A lone phenylalanine, set on a strand beside a helix bearing arginines, was the only aromatic residue in the site addressed here. The target was a putative restriction endonuclease domain-containing protein from Cyanophyceae, possibly a single domain of it, and the binder was a helical minibinder of 63 residues.

Target sequence: MTLPTITPTLTLADFLRRPEIDESPAWEFHDRLAHQKPMPGVQHSRLQIRLAVAINAIASGWEALPELRCTFGDRSIVPDLSVLKTAELPIDSQGMVIAEGIEFAPAWAIEILSPAQGETRVIRNLTHCLAHGSQLGWLVLPRDRVVVVFLPDRAPVELAGGDRLPVLPDLDLNLTGDRLFGWLAGAASTERV

Starting binder sequence: DIEELAREVYRLMYQIFDAYAAEVERRFPGDPELQRRLVRGFMKRLSRVFNAIVRELRREARR

Here is the predicted structure of the unmutated complex.
């Protein structure tokens, strides 16, 4: 059975009860409609994993979680990366992180645009996050080699090249557009030639 | 306080960006390049307005 993709009467509760929404690629819900994310390609996958590794290598109290379901503000989204305080992760009665997704906006949401993915839908995920308390949003655009940065206390900005990319406070990660998109180089990448 | 109001102004801005993007997506579902241009252009232009509003709020606070 397939999820209805254009059923205007679908509720969030009905969407969340369907076990297939967390299959790969995941499904998202907004505007009473379910939409499936595109399959990630090599470019998307490499950026996603290397960025998560770079964030998680820093002992900061922040951690990046890939493909986490975040349900809040009458929507359910699955950002490529969600960065959260470790201390804010929901815990069960056994002291273990829960098996489910979270029900609040992540502090930092990162979306990496795939070639088959519409940019508008991804922008809406990020604007929804910022409207609901996120501190930072990144729209990573590999085709343009640009990162659009969304912030709660200023308008979004496009950064590229040697521009330093804003990260969360106390996260000692020095990343530029050139370094980020340099991860797309084929074999062993080197920043020096 | 004024800084809390400024943050709420930007939250409103993001709600407006979302609503506009939803309308653009609904009206032009088969034209992702047009959607991109319209949404990016809207965000850029309206950002200038919201930045100006916040600057004025801060000026009023120092009187």

All structures were computed rather than measured, and each effect reported rested on how a model rated the predicted interface. A script chose the changes, and each mutant was made from and compared with the parent sequence, meaning the best design up to that point.

The first mutant carried Tyr14Leu, Gln15Val and Ser47Val. Tyr14, on the binder's first helix, had lain against target Thr127, Leu130, Ala131, Phe150, Leu151 and Pro156, hydrogen bonding to the backbone of Leu151 and Arg154; Gln15 and Ser47 had only grazed the target. Binding-wise, the mutant was predicted to be impaired, and it was set aside. Leu14 retained only target Thr127 and Leu130, while Val47 met target Ala155. Leucine, shorter and without a hydroxyl, probably could not replace the tyrosine.

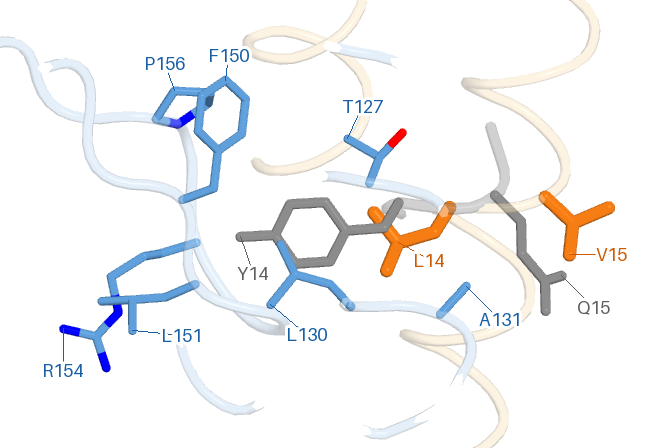
Tyr14Leu and Gln15Val near target Thr127, Leu130, Phe150 and Leu151, with old side chains in gray, new ones in orange and target residues in blue. Only one of the repeated predictions is pictured each time, with dashes for its possible hydrogen bonds; some don't hold up in repeat predictions, and the text doesn't count them.

Met13Glu, Arg40Tyr and Asn51Asp came next. Met13 had rested on target Ala155, which Asn51 brushed, and Arg40, on the second helix, had formed salt bridges with target Glu119, Asp144 and Glu158. These changes produced weaker predicted binding and were not kept. Tyr40 hydrogen bonded to target Glu158 and Asp51 to the backbone of target Ala155, but Glu13 made only glancing contact. Lost packing or lost charge pairing could each have contributed.

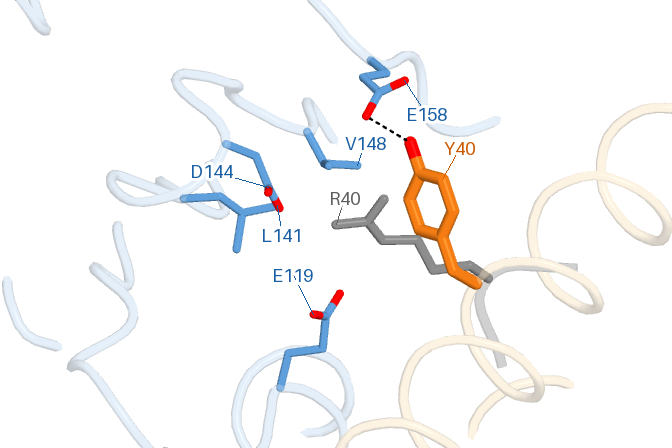
Arg40Tyr with target Glu119, Asp144 and Glu158.

Another mutant combined Tyr14Ile, Arg40Thr and Ser47Ile, replacing the extensively packed tyrosine, the salt-bridging arginine and a serine at the fringe of target Ala155 and Pro156. The binder was now predicted to bind far less readily, and the parent sequence stood. No reliable complex emerged, so new contacts could not be assigned. Shortening an anchoring side chain on each helix may have left too little to hold the binder in place.

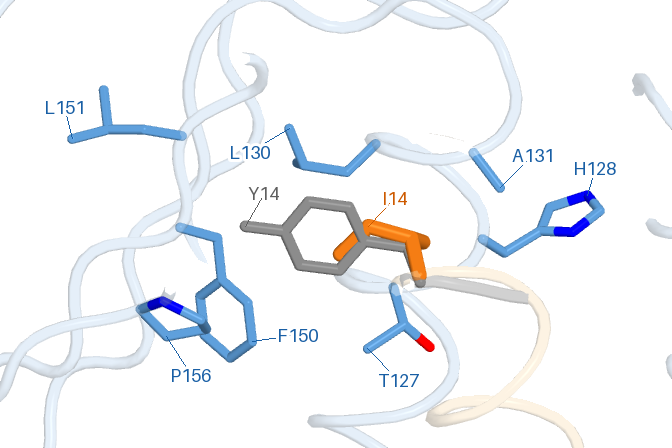
Tyr14Ile, laid onto the earlier design's pose, with target Thr127, Leu130, Phe150 and Leu151.

Arg36Lys was then paired with Asn51Asp. Arg36, on the second helix, had formed salt bridges with target Glu119 and Asp144 while lying near the like-charged target Arg143; Asn51 had skimmed target Ala155. Binding was expected to increase, and this mutant became the parent sequence. Lys36 still lay against target Glu119 and paired with Asp144, though Arg143 remained close, and Asp51 hydrogen bonded to the backbone of target Ala155. That bond may have helped, but neither change was tested alone.

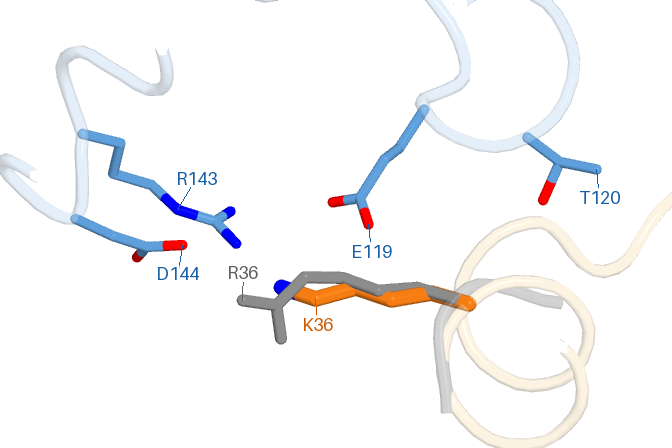
Arg36Lys with target Glu119, Arg143 and Asp144.

In the Arg11Phe and Glu33Ile mutant, the arginine replaced had lightly touched target Leu130, Ala131 and Gly133, and the glutamate had made no lasting contact. The modelled interface bound worse, and both changes were dropped. Phe11 stayed peripheral, Ile33 found no partner, and the binder's Tyr14 lost target Ala131. The new hydrophobic surface apparently gained little burial.

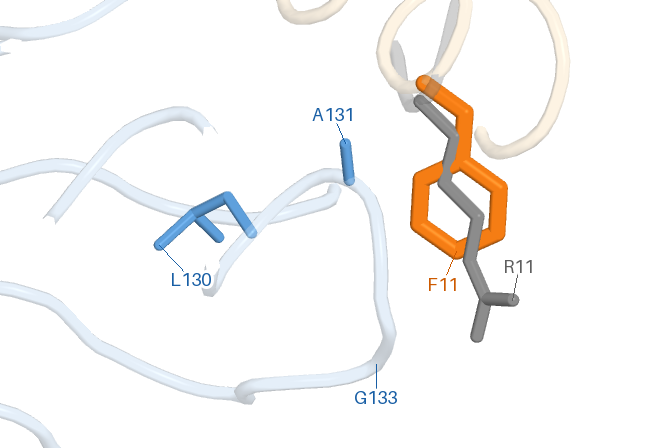
Arg11Phe with target Leu130, Ala131 and Gly133.

Glu25Gln, Gln35Leu and Val39His altered the region facing one end of the target helix. Glu25 had formed salt bridges with target Arg121 and Arg124, Gln35 had brushed target Thr120, and Val39 had sat against target Ile123. Predicted binding was severely impaired, so the parent sequence remained. Gln25 kept only target Thr120, Leu35 scarcely reached it, and His39 hydrogen bonded to it while leaving Ile123. Neutralizing the partner of the arginines was a plausible cause.

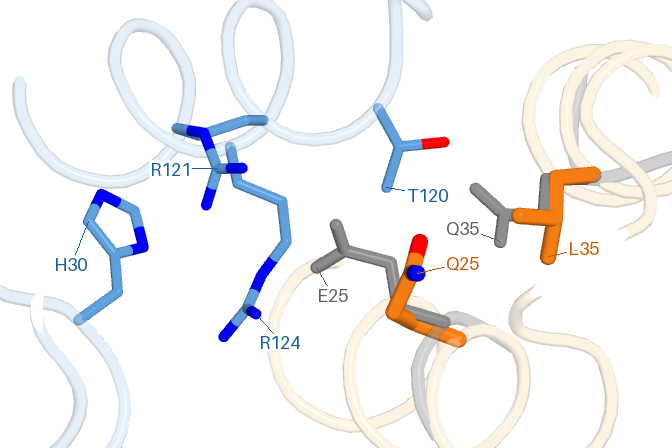
Glu25Gln and Gln35Leu with target Thr120, Arg121 and Arg124.

The next mutant held Arg11Tyr, Gln15Trp and Arg40Asn. Arg11 and Gln15 had bordered target Ala131, and Arg40 had paired with target Glu119 and Glu158. The result was weaker computed binding, and nothing was carried forward. Tyr11 only grazed target Ala131, Trp15 made no stable contact, and Asn40 hardly reached target Glu119 and Ile123. Asparagine was probably too short to substitute for the lost salt bridges.

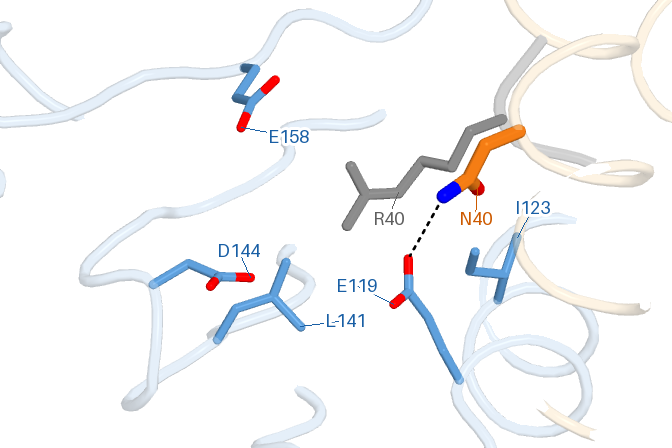
Arg40Asn with target Glu119, Ile123 and Glu158.

Tyr10Phe, Tyr14Val and Asp18Gln all fell on the first helix. Tyr10 had covered the target loop from Pro152 to Arg154, Tyr14 had lain between the target's helix and strand, and Asp18 had formed salt bridges with target Arg75 and Arg124 and a hydrogen bond with Thr127. This binder was predicted to engage the target much less readily and was discarded. The model could not place it with confidence, perhaps because aromatic packing and charge pairing were removed together.

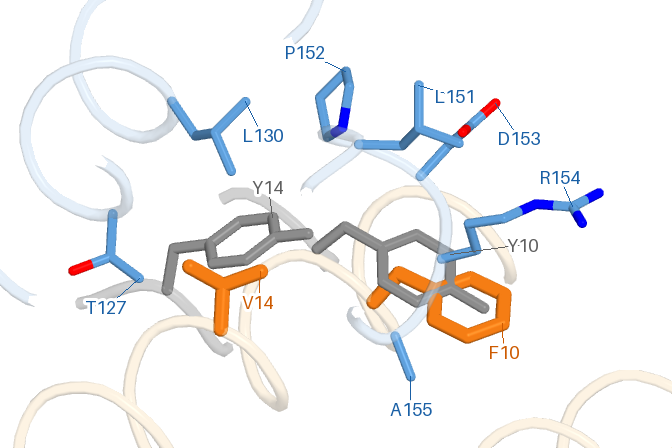
Tyr14Val and Tyr10Phe with target Thr127, Leu130 and the stretch from Leu151 to Ala155.

Gln15Arg, Pro32Leu and Arg40Tyr followed. Gln15 had skirted target Ala131, Pro32 had made no persistent contact, and Arg40 had bridged to target Glu119 and Glu158. Binding was expected to rise, and all three changes entered the parent sequence. Arg15 remained marginal, Leu32 settled against target Gly118, and Tyr40 lay along target Glu119 and Ile123, hydrogen bonding to the glutamate. In the earlier, weaker mutant, Tyr40 had faced target Glu158 instead, so any benefit from it probably depended on the accompanying changes.

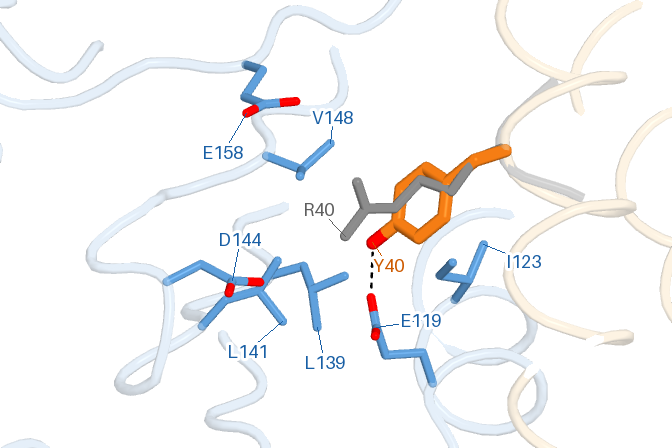
Arg40Tyr with target Glu119, Ile123 and Glu158.

Arg15Gln and Asp51Asn restored two starting residues. Arg15 had brushed target Ala131, and Asp51 had hydrogen bonded to the backbone of target Ala155. The interface was computed to bind worse, so both reversions were rejected. Gln15 made the same faint contact as the arginine, whereas Asn51 lost the hydrogen bond. Aspartate, a stronger acceptor for a backbone amide, may have suited this loop better, although the charge at binder position 15 could also have mattered.

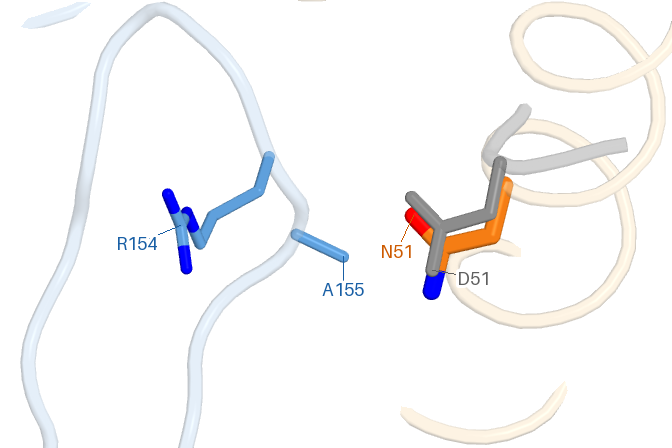
Asp51Asn with target Arg154 and Ala155.

Arg11Lys was combined with Ala22Pro. Arg11 by then rested on target Ala131, while Ala22 only approached target Asp31 and Arg124. In the prediction, binding was greatly impaired, and the parent sequence was retained. Lys11 made looser contact, and Pro22 lay against target Arg124. These small shifts did not explain so large a loss, but proline lacks a backbone amide hydrogen and may have strained the helix between the binder's Asp18 and Glu25.

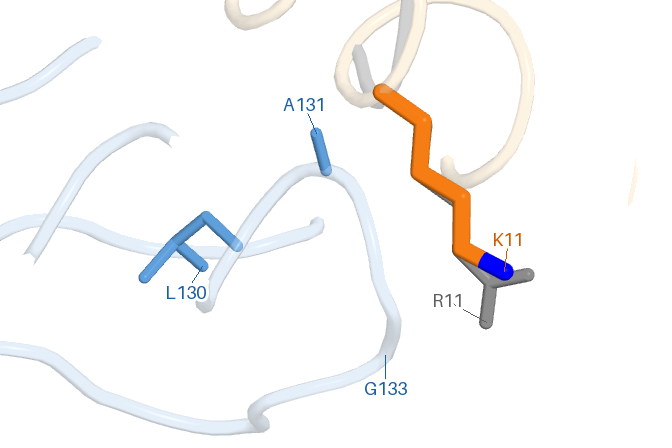
Arg11Lys with target Leu130, Ala131 and Gly133.

A further mutant contained Arg7Leu, Met13Ile and Ala22Gly. Each old residue had touched the target lightly: Arg7 at Pro152 and Asp153, Met13 at Pro156, and Ala22 at Asp31 and Arg124. The changes yielded weaker modelled binding and were abandoned. Leu7 met target Asp153, Ile13 lost contact, and Gly22 grazed target Arg124. Removing a positive charge near the aspartate, or loosening the helix with glycine, might have been responsible.

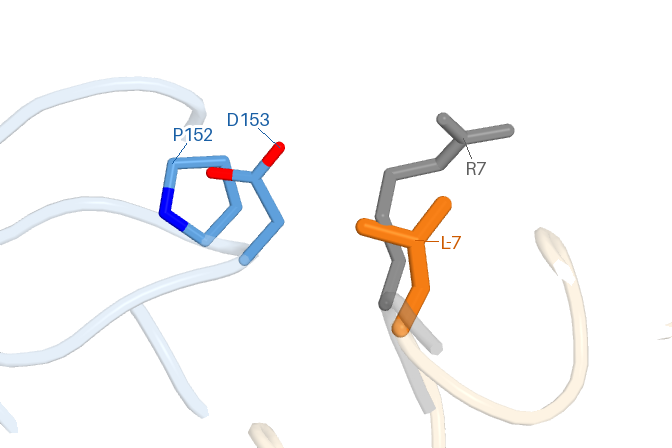
Arg7Leu with target Pro152 and Asp153.

Glu25Asn, Val39Ile and Arg58Thr were introduced together. Glu25 had paired with target Arg121 and Arg124, Val39 had contacted target Thr120, and Arg58 had just reached target Asp153. The binder was predicted to bind less readily, leaving the parent sequence in place. Ile39 kept target Thr120, but Asn25 and Thr58 disengaged, and the binder's Asp51 lost its hydrogen bond. As with glutamine, a neutral residue at binder position 25 seemed a poor match for the arginines.

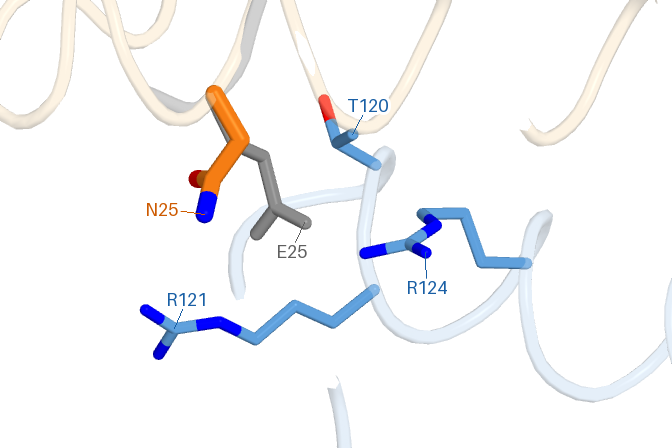
Glu25Asn with target Thr120, Arg121 and Arg124.

Asp18Glu, Gln35Thr and Tyr40Phe were chemically conservative changes. Asp18 had bridged to target Arg75 and Arg124, while Gln35 and Tyr40 had hydrogen bonded to target Thr120 and Glu119, respectively. Binding was expected to decrease sharply, and none was adopted. Glu18 preserved the salt bridges and Phe40 the packing, but the hydrogen bonds from binder positions 35 and 40 disappeared, as did that from Asp51. The second helix may therefore have depended on these polar contacts.

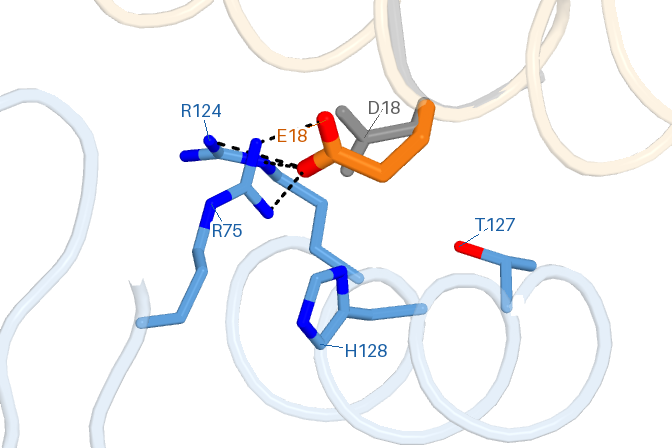
Asp18Glu with target Arg75, Arg124 and Thr127.

Arg11Ala, Tyr14Gln and Glu25Arg replaced the arginine on target Ala131, the tyrosine bonded to target Leu151, and the glutamate paired with target Arg121 and Arg124. The predicted interface bound far worse, and the mutant was set aside. No trustworthy binding arrangement was found. Glutamine presumably could not supply the ring's packing, and Arg25 would have faced like charges.

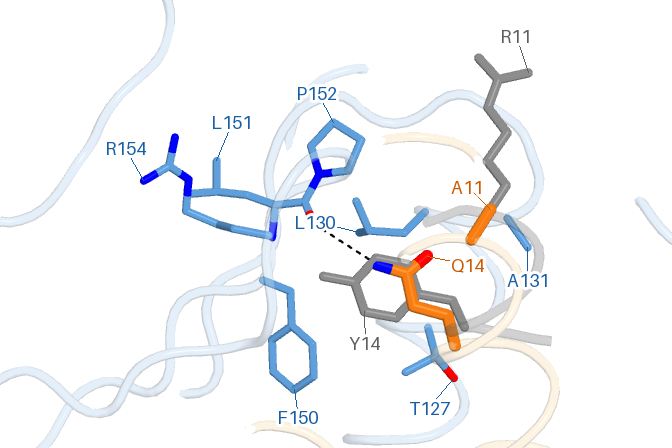
Tyr14Gln and Arg11Ala with target Thr127, Leu130, Ala131 and Leu151.

Leu5Glu, Ala6Val and Arg7Lys lay near the binder's amino terminus. Leu5 and Ala6 had made no sustained contact, and Arg7 had brushed target Pro152 and Asp153. Predicted binding was improved, and this mutant became the parent sequence. Val6 now reached target Asp153, Lys7 kept the light contacts, and Glu5 stayed clear of the target. The valine may have usefully extended the interface, but the contacts explained the gain only partly, since some were lost, including the hydrogen bond of the binder's Asp51.

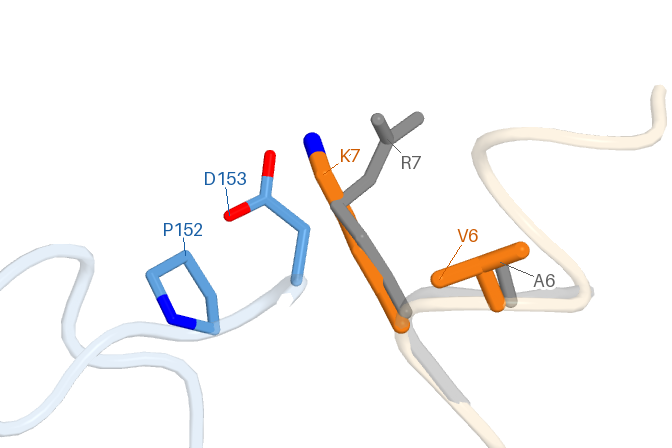
Arg7Lys and Ala6Val with target Pro152 and Asp153.

This was the best design overall, carrying Leu5Glu, Ala6Val, Arg7Lys, Gln15Arg, Pro32Leu, Arg36Lys, Arg40Tyr and Asn51Asp. Its interface was modelled with confidence, and its predicted binding was far better than that of the starting design.

Final binder sequence: DIEEEVKEVYRLMYRIFDAYAAEVERRFPGDLELQKRLVYGFMKRLSRVFDAIVRELRREARR

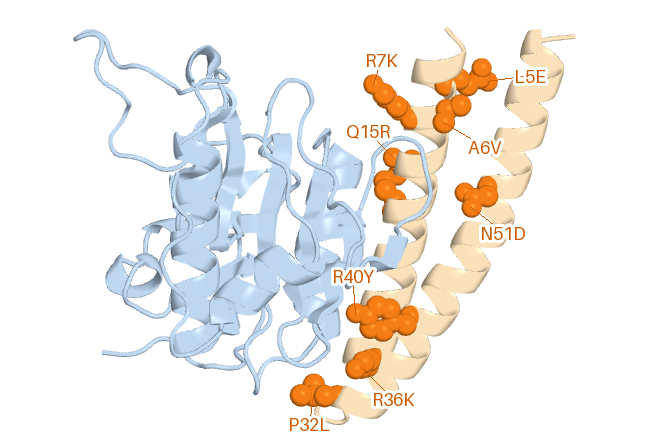
The whole final complex, with the target in pale blue, the binder in pale orange and the side chains that differ from the start as orange spheres.

Because changes always came in groups, preferences at single positions remained inferences. On the binder's first helix, the predictions favored tyrosine at position 14, lying against target Thr127, Leu130 and Pro156 and bonding to the Leu151 backbone. They also favored acidic residues at positions 18 and 25, facing target Arg75, Arg121 and Arg124. Around this core, the binder's Phe17 covered target Ile123 and Thr127, its Arg11 rested on Ala131, and its Val6 and Tyr10 lay along the loop at Asp153.

On the second helix, the favored combination placed leucine at position 32 against target Gly118, glutamine at 35 bonded to target Thr120, and lysine at 36 and tyrosine at 40 engaging target Glu119, with the binder's Met43 on target Pro156. Aspartate appeared preferable at binder position 51, although its hydrogen bond did not persist. The predictions argued against smaller residues at binder position 14, neutral or positive ones at 25, short ones at 40, aromatic ones at the peripheral position 11, and proline or glycine at 22 within the first helix.